# Side-chain changes in a minibinder against Alba

The target is the DNA/RNA-binding protein Alba from Candidatus Heimdallarchaeota archaeon LC_3.

Target sequence: MQSESVLIGTKPLHSYILAAFTKFNENLCTKVILKARGRAISRCVDVAEIITKKYFKDIVDISDIRVSTVAINGNNISTIEIDLTRINHK

Starting binder: MSKAEKILKKLEKIVKKKKKEAEKLMKKLKNVNLSDEQKDFIIKSVSNAFKIIKEYMGKPDEKQIKILEQIIENLDGMLKYNKKLIKKHKQ

Co-folded model of the target and the binder:
Amino acid sequence: MQSESVLIGTKPLHSYILAAFTKFNENLCTKVILKARGRAISRCVDVAEIITKKYFKDIVDISDIRVSTVAINGNNISTIEIDLTRINHK
Amino acid sequence: MSKAEKILKKLEKIVKKKKKEAEKLMKKLKNVNLSDEQKDFIIKSVSNAFKIIKEYMGKPDEKQIKILEQIIENLDGMLKYNKKLIKKHKQ
């Protein structure tokens, strides 16, 4: 089990950033997946960018971005998943 | 002393105590059966958490104090997981 996820909602961005740090430490995870829907998508991108460009520059990188649509109560809502992966030093 | 200033002063004491706790944990990490890369990552994640807290300390604004309380809660959770990890991988 080498991946964990963080669902981005309405809390301050740094709460999600710290949650991701904790997930990376849990069970020595090498991948954390950031998930968001609708209006939270931009916040998800912000969290990913702050982690990889500020706090873990050259240590954690964005390895995949997946977009999709889910139907909720007859409405199509956009979703995003962003994979944050520890850079493997070979 | 205002309500906000009283809360902030209490939070400053909590953060100082958590920093001492983190320093003890990082010393114990040196004797743990984990790779140097894993140890460095744990140290950096804790250091970055305190950096975030420092960015929010200072102004007695009720909204910023509420955010700071949430961040300290997240830090406490991180330290608890790090204690568990250290215990699990003792040499």

All structures and binding effects come from computational predictions, not measurements.

## The edges of the interface

The first round makes L34Y and E37L. The binder's loop residue Leu34 rests against target Leu28, while its Glu37, on helix 2, grazes target Arg86, Ile87 and His89. The variant ranks worse than the start, which remains the working design. The tyrosine finds no new partner, the leucine only brushes target Asn88, and binder Asn82 loses its hydrogen bond to target Asn25. The added hydrophobic surface probably goes largely unused.

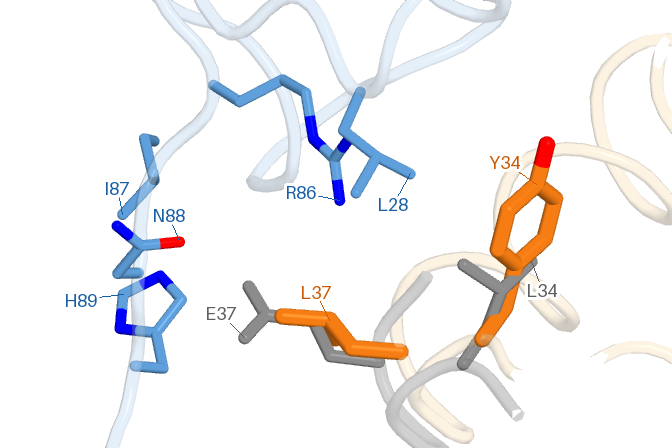
L34Y and E37L near target Leu28 and Arg86, with old side chains gray, new ones orange and target residues blue. The close-ups each come from a single predicted structure, whose polar contacts are dashed; only those that persist from model to model count as bonds in the text.

Y81V replaces a helix 3 tyrosine that touches target Thr22 and hydrogen-bonds to Glu26. The predicted effect is positive, and the change is kept. Valine sits against target Phe21 and Thr22, suggesting that a compact nonpolar group suits this patch well enough to offset the lost bond.

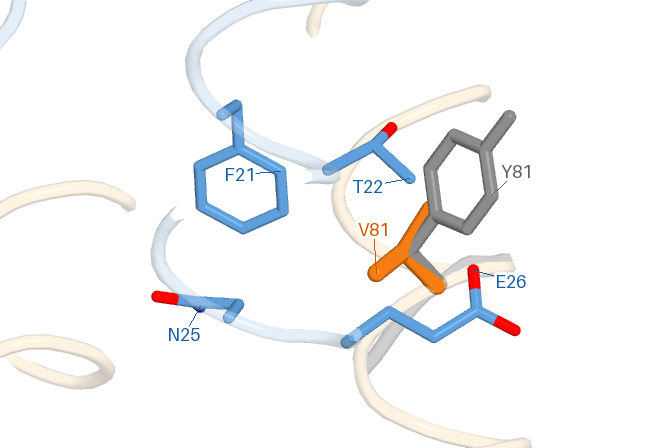
Y81V near target Phe21, Thr22 and Glu26, with the old binder laid onto the new pose.

E73D and K84E alter helix 3, where Glu73 has no steady partner and Lys84 skims target Glu26. The pair scores below the working design. Neither new residue holds a contact, and the acid at position 84 may be repelled by that target glutamate.

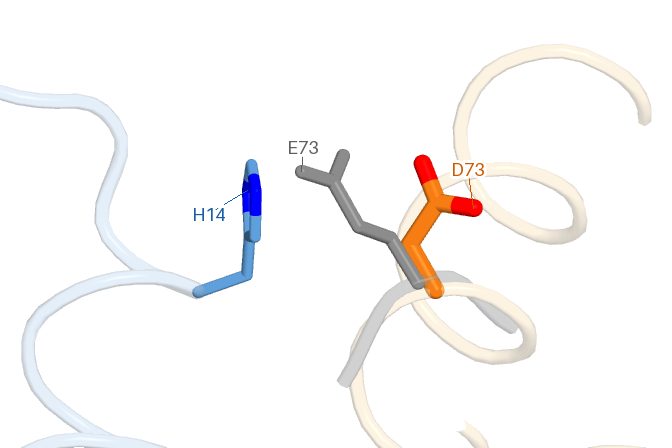
E73D beside target His14.

The next round combines Y56Q on helix 2 with M78W on helix 3. The tyrosine just reaches target Lys54, and the methionine lies against target Phe21 and Tyr55. Together the changes are expected to hurt. Glutamine grazes target His14, while tryptophan keeps target Phe21 but trades Tyr55 for Thr22. A rigid ring may fit here less well than flexible methionine.

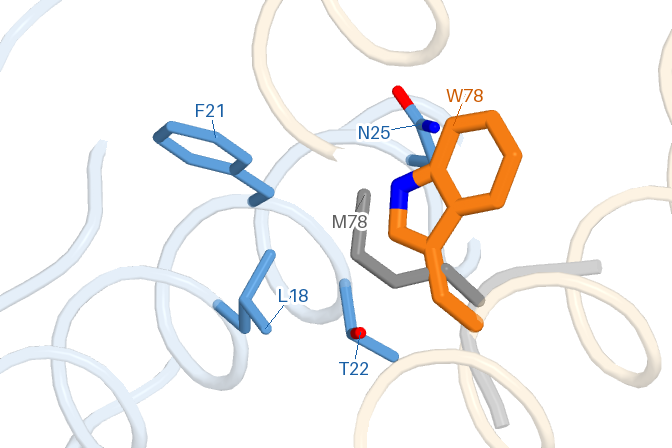
M78W near target Phe21 and Thr22, with the old binder laid onto the new pose.

E73V and L85F replace helix 3's unpartnered glutamate and a leucine touching target Asn25. This variant ranks worse. Valine brushes target His14, and phenylalanine meets target Asn25 and Glu26. These contacts do not clearly explain the decline.

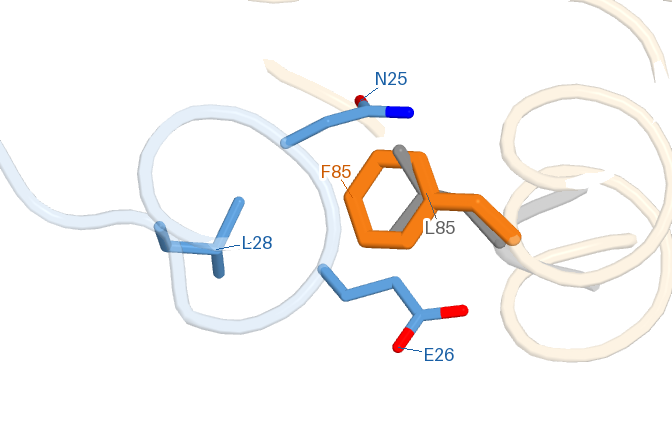
L85F beside target Asn25, Glu26 and Leu28.

## Helix 2 and the hydrophobic pocket

Q38E, F41Q, N48K and I52F all fall on helix 2. Binder Gln38 hydrogen-bonds to target Asn25 and Arg86, and binder Phe41 fills a target pocket lined by Phe24, Phe56, Ile59 and Val60. The asparagine bonds to the target backbone at Tyr55 and Lys57, and the isoleucine touches target Lys54 and Tyr55. The set is predicted to be severely damaging. No reliable complex emerges. Placing polar glutamine in a hydrophobic pocket is one plausible cause.

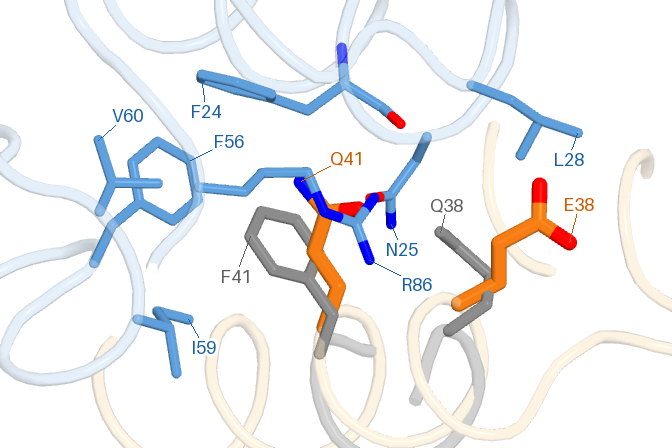
F41Q and Q38E near target Phe24, Asn25 and Arg86, with the variant laid onto the earlier pose.

F41Y and Q70F change the same pocket residue and a helix 3 glutamine lying against target His14. The pair scores far below the working design, and the binder cannot be placed with confidence. The pocket may not accommodate tyrosine's hydroxyl, although Q70F could also contribute.

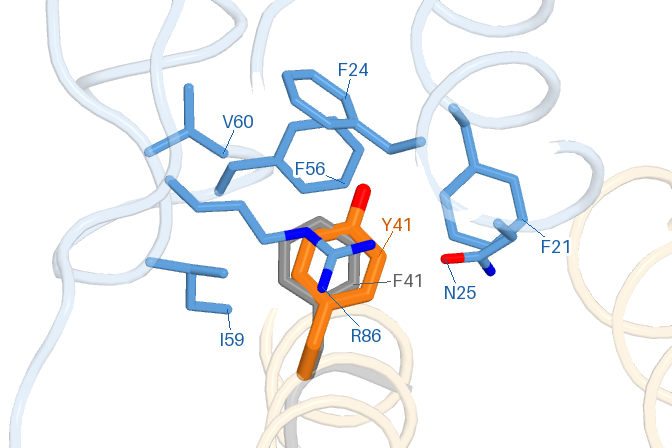
F41Y among target Phe24, Phe56, Ile59 and Val60.

S45M lengthens a helix 2 serine that touches target Phe21 and Phe56. The predicted effect is negative. Methionine additionally reaches target Phe24 and Ile59, but binder Phe41 loses target Phe56, and binder Asn48 no longer nestles against target Tyr55. The longer chain apparently crowds its neighbors.

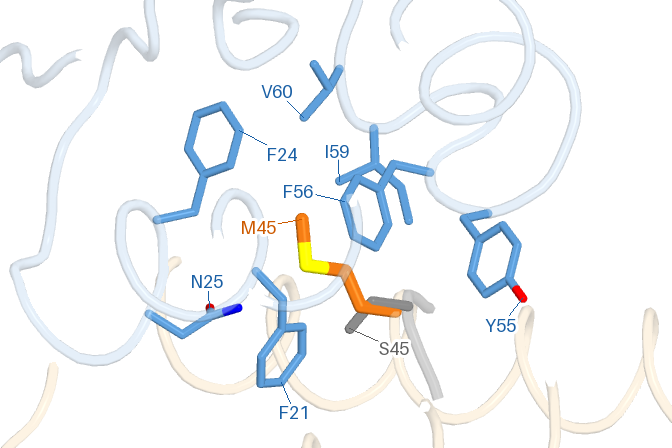
S45M near target Phe21, Phe24, Phe56 and Ile59.

## Where both helices meet Alba's aromatic face

E37A, F41Y, N74H and M78F come together. The glutamate skims the target around Arg86, the phenylalanine occupies the pocket, and on helix 3 both old residues touch target Tyr55. The variant ranks far worse, with no dependable binding geometry. Tyrosine at position 41 is again a suspect, but its effect is not isolated.

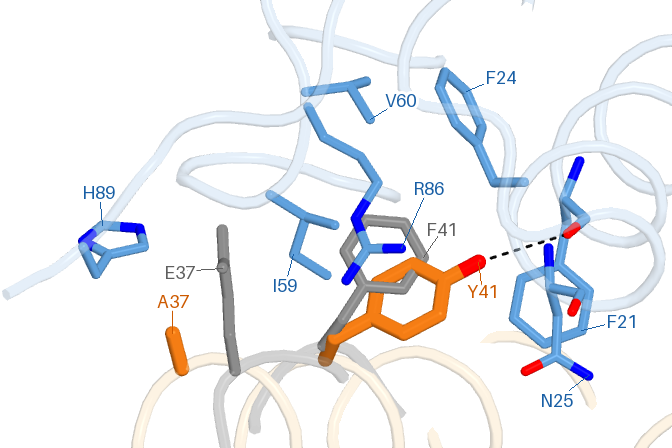
F41Y and E37A near target Phe24, Ile59, Arg86 and His89.

Another round makes S45F, M78Y, V81Y and K84N. The first three positions all touch target Phe21, and the lysine grazes target Glu26. The combination is expected to hurt greatly. Its placement on Alba is uncertain, perhaps because three added rings overfill the space around one target side chain.

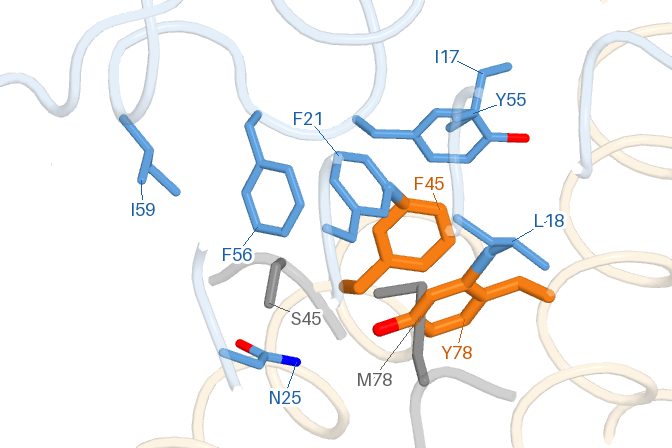
S45F and M78Y around target Phe21, Tyr55 and Phe56.

Q38Y, I52A, I71M and V81T span both helices. The glutamine bonds to target Asn25 and Arg86, and the valine meets target Phe21 and Thr22. Binder Ile52 leans on target Lys54 and Tyr55, while binder Ile71 only brushes the latter. The predicted effect is strongly negative. Tyrosine bonds instead to the backbone of target Phe24, methionine reaches target His14, threonine retains target Phe21, and alanine loses contact. Lost packing at position 52 may contribute.

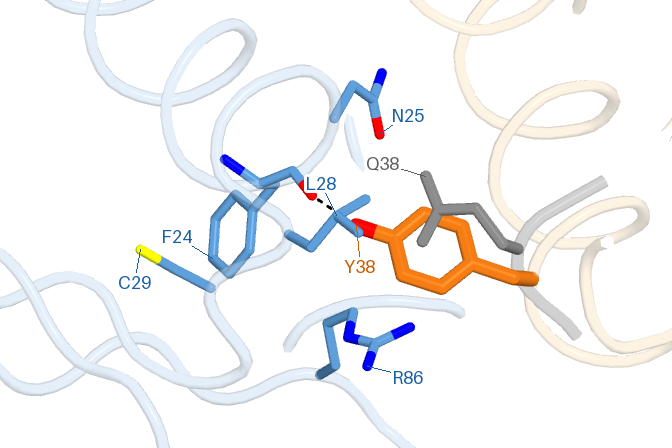
Q38Y near target Phe24, Leu28 and Arg86.

## Around target Tyr55 and His14

K19R and I71T replace a helix 1 lysine with no steady target contact and the isoleucine at the fringe of target Tyr55. The pair scores above the working design and is carried forward. Arginine remains unpartnered, whereas threonine both rests against that tyrosine and hydrogen-bonds to it. This makes I71T the likelier contributor, though it is not tested alone.

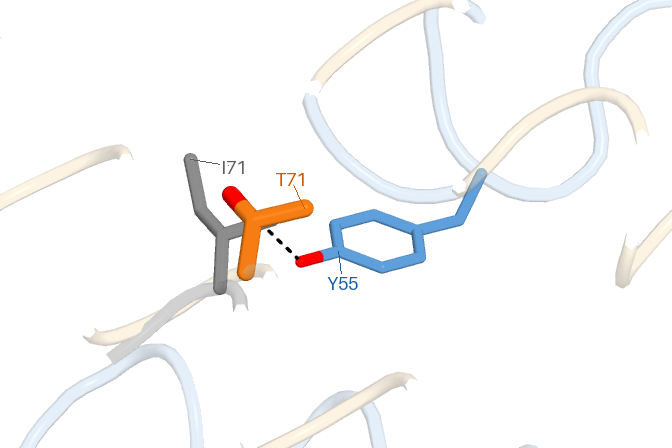
I71T beside target Tyr55.

T71P then exchanges this hydrogen-bonding threonine for proline. The change is predicted to be damaging. Proline hardly reaches target Tyr55, and binder Met78 loses that contact too. The missing hydroxyl and proline's tendency to distort helices are both plausible reasons.

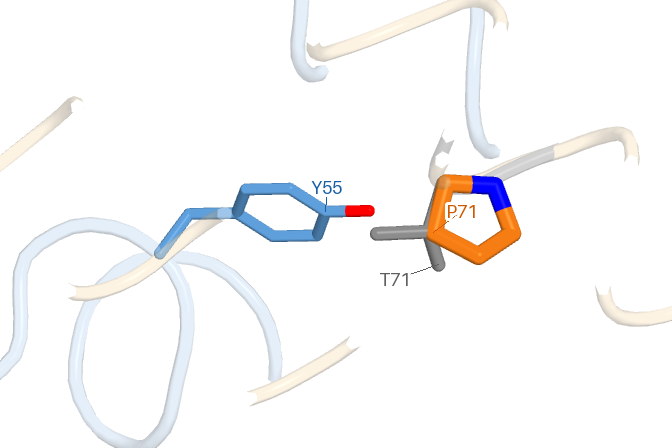
T71P beside target Tyr55.

N48D, Y56D, N74Y and M78V follow. Binder Asn48 bonds to the target backbone, and binder Asn74 now bonds to target His14 and Tyr55. The tyrosine skims target Lys54, and the methionine spans target Phe21 and Tyr55. The set ranks far worse. Binder Asp48 disengages, Asp56 stays marginal, Tyr74 meets target Ile17, Leu18 and Tyr55 without hydrogen bonds, and the valine keeps only target Phe21. The new packing seemingly cannot replace the lost polar network.

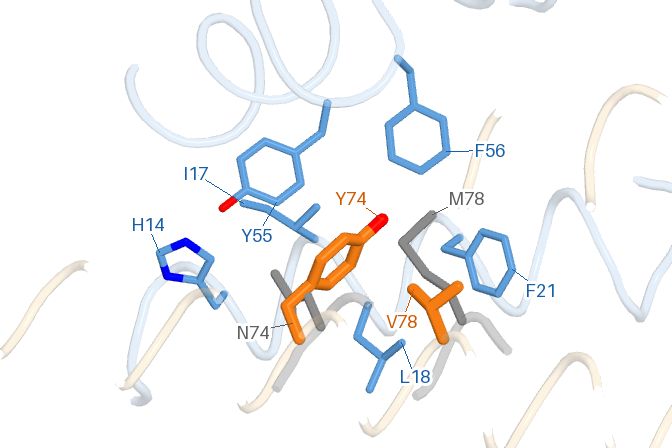
N74Y and M78V near target His14, Leu18, Phe21 and Tyr55.

Q38N, S47A, N74D and G77A alter the glutamine bonded to target Asn25 and Arg86, an unpartnered helix 2 serine, the same Asn74, and a helix 3 glycine grazing target Leu18. The variant scores below the working design. Binder Ala77 gains firmer contact with that leucine, and Ala47 stays free. However, binder Asn38 loses the bond to target Asn25, and the aspartate bonds to target His14 and Tyr55 but no longer to the backbone. Shorter reach and a missing amide donor may be responsible.

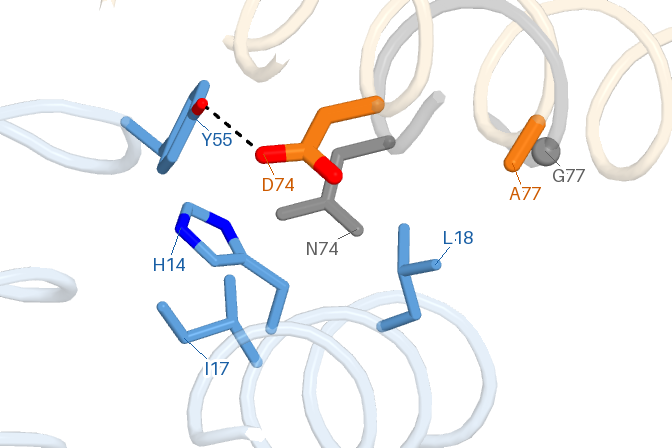
N74D and G77A near target His14, Leu18 and Tyr55.

K30E, V32T, A49T and Q70G fall on helix 1, the loop, helix 2 and helix 3, respectively. Only the glutamine has a steady partner, target His14. The set is predicted to be advantageous and joins the working design. Binder Thr49 now meets target Tyr55, while Glu30 and Thr32 make no steady contact. Glycine largely releases target His14, and binder Glu73 settles against it. Either new contact could explain the gain, which comes despite binder Gln38 losing target Leu28 and Arg86.

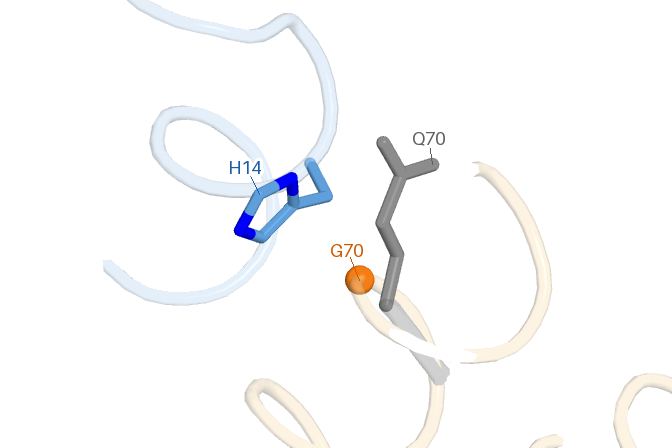
Q70G beside target His14.

## The pocket and its rim

F41L and K44F replace the pocket phenylalanine and a helix 2 lysine lying against target Ile59. The pair is expected to hurt substantially. Leucine stays in the pocket but loses target Phe21, Asn25 and Val60, and the new phenylalanine touches only target Ile59. The salt bridge from binder Glu55 to target Lys54 also disappears. An underfilled pocket is a likely cause.

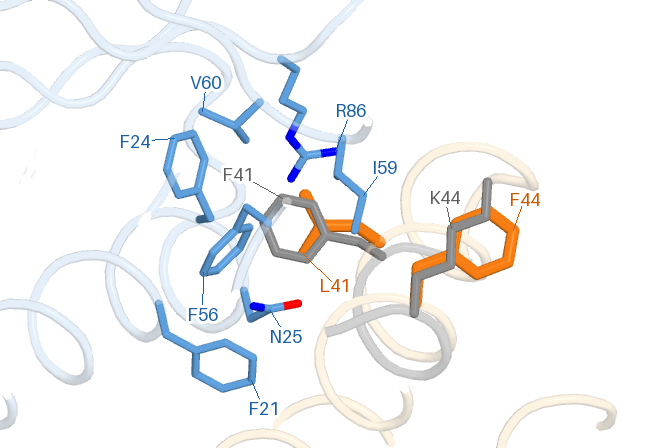
F41L and K44F among target Phe21, Phe24, Ile59 and Val60.

## What the predictions favor

The best design carries Y81V, K19R, I71T, K30E, V32T, A49T and Q70G. It ranks far better than the start, and its interface is predicted with confidence.

Final binder: MSKAEKILKKLEKIVKKKRKEAEKLMKKLENTNLSDEQKDFIIKSVSNTFKIIKEYMGKPDEKQIKILEGTIENLDGMLKVNKKLIKKHKQ

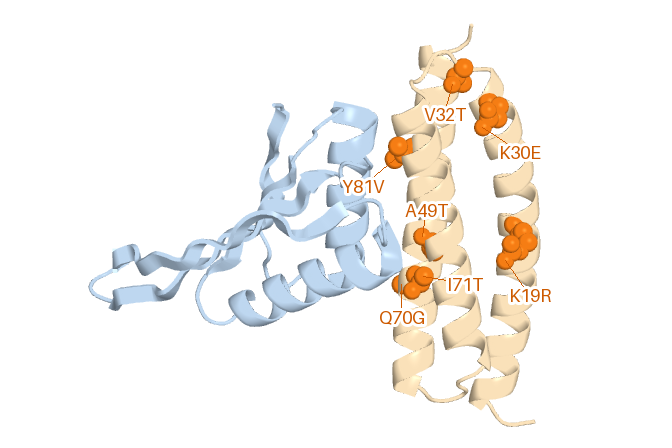
The final complex, with the target pale blue, the binder pale orange and side chains that differ from the start as orange spheres.

On binder helix 2, the predictions favor phenylalanine at position 41 to fill Alba's hydrophobic pocket, with a small residue beside it at 45. Asparagines at binder positions 48 and 74 supply hydrogen bonds to the target backbone. Target Tyr55 is best surrounded by moderately sized groups: binder Thr49, Ile52, flexible Met78 and hydrogen-bonding Thr71. Compact valine suits position 81 against target Phe21, while binder Glu55 and Lys84 complement the charges of target Lys54 and Glu26.

Single changes argue against methionine at binder position 45, proline at 71 and tyrosine at 81. Combined changes suggest, less directly, avoiding any loss of the Phe41 ring or added polarity on it, aromatic residues at 78, and acids at 48, 74 or 84. Overall, the predictions favor close fit and well-placed hydrogen bonds over added bulk.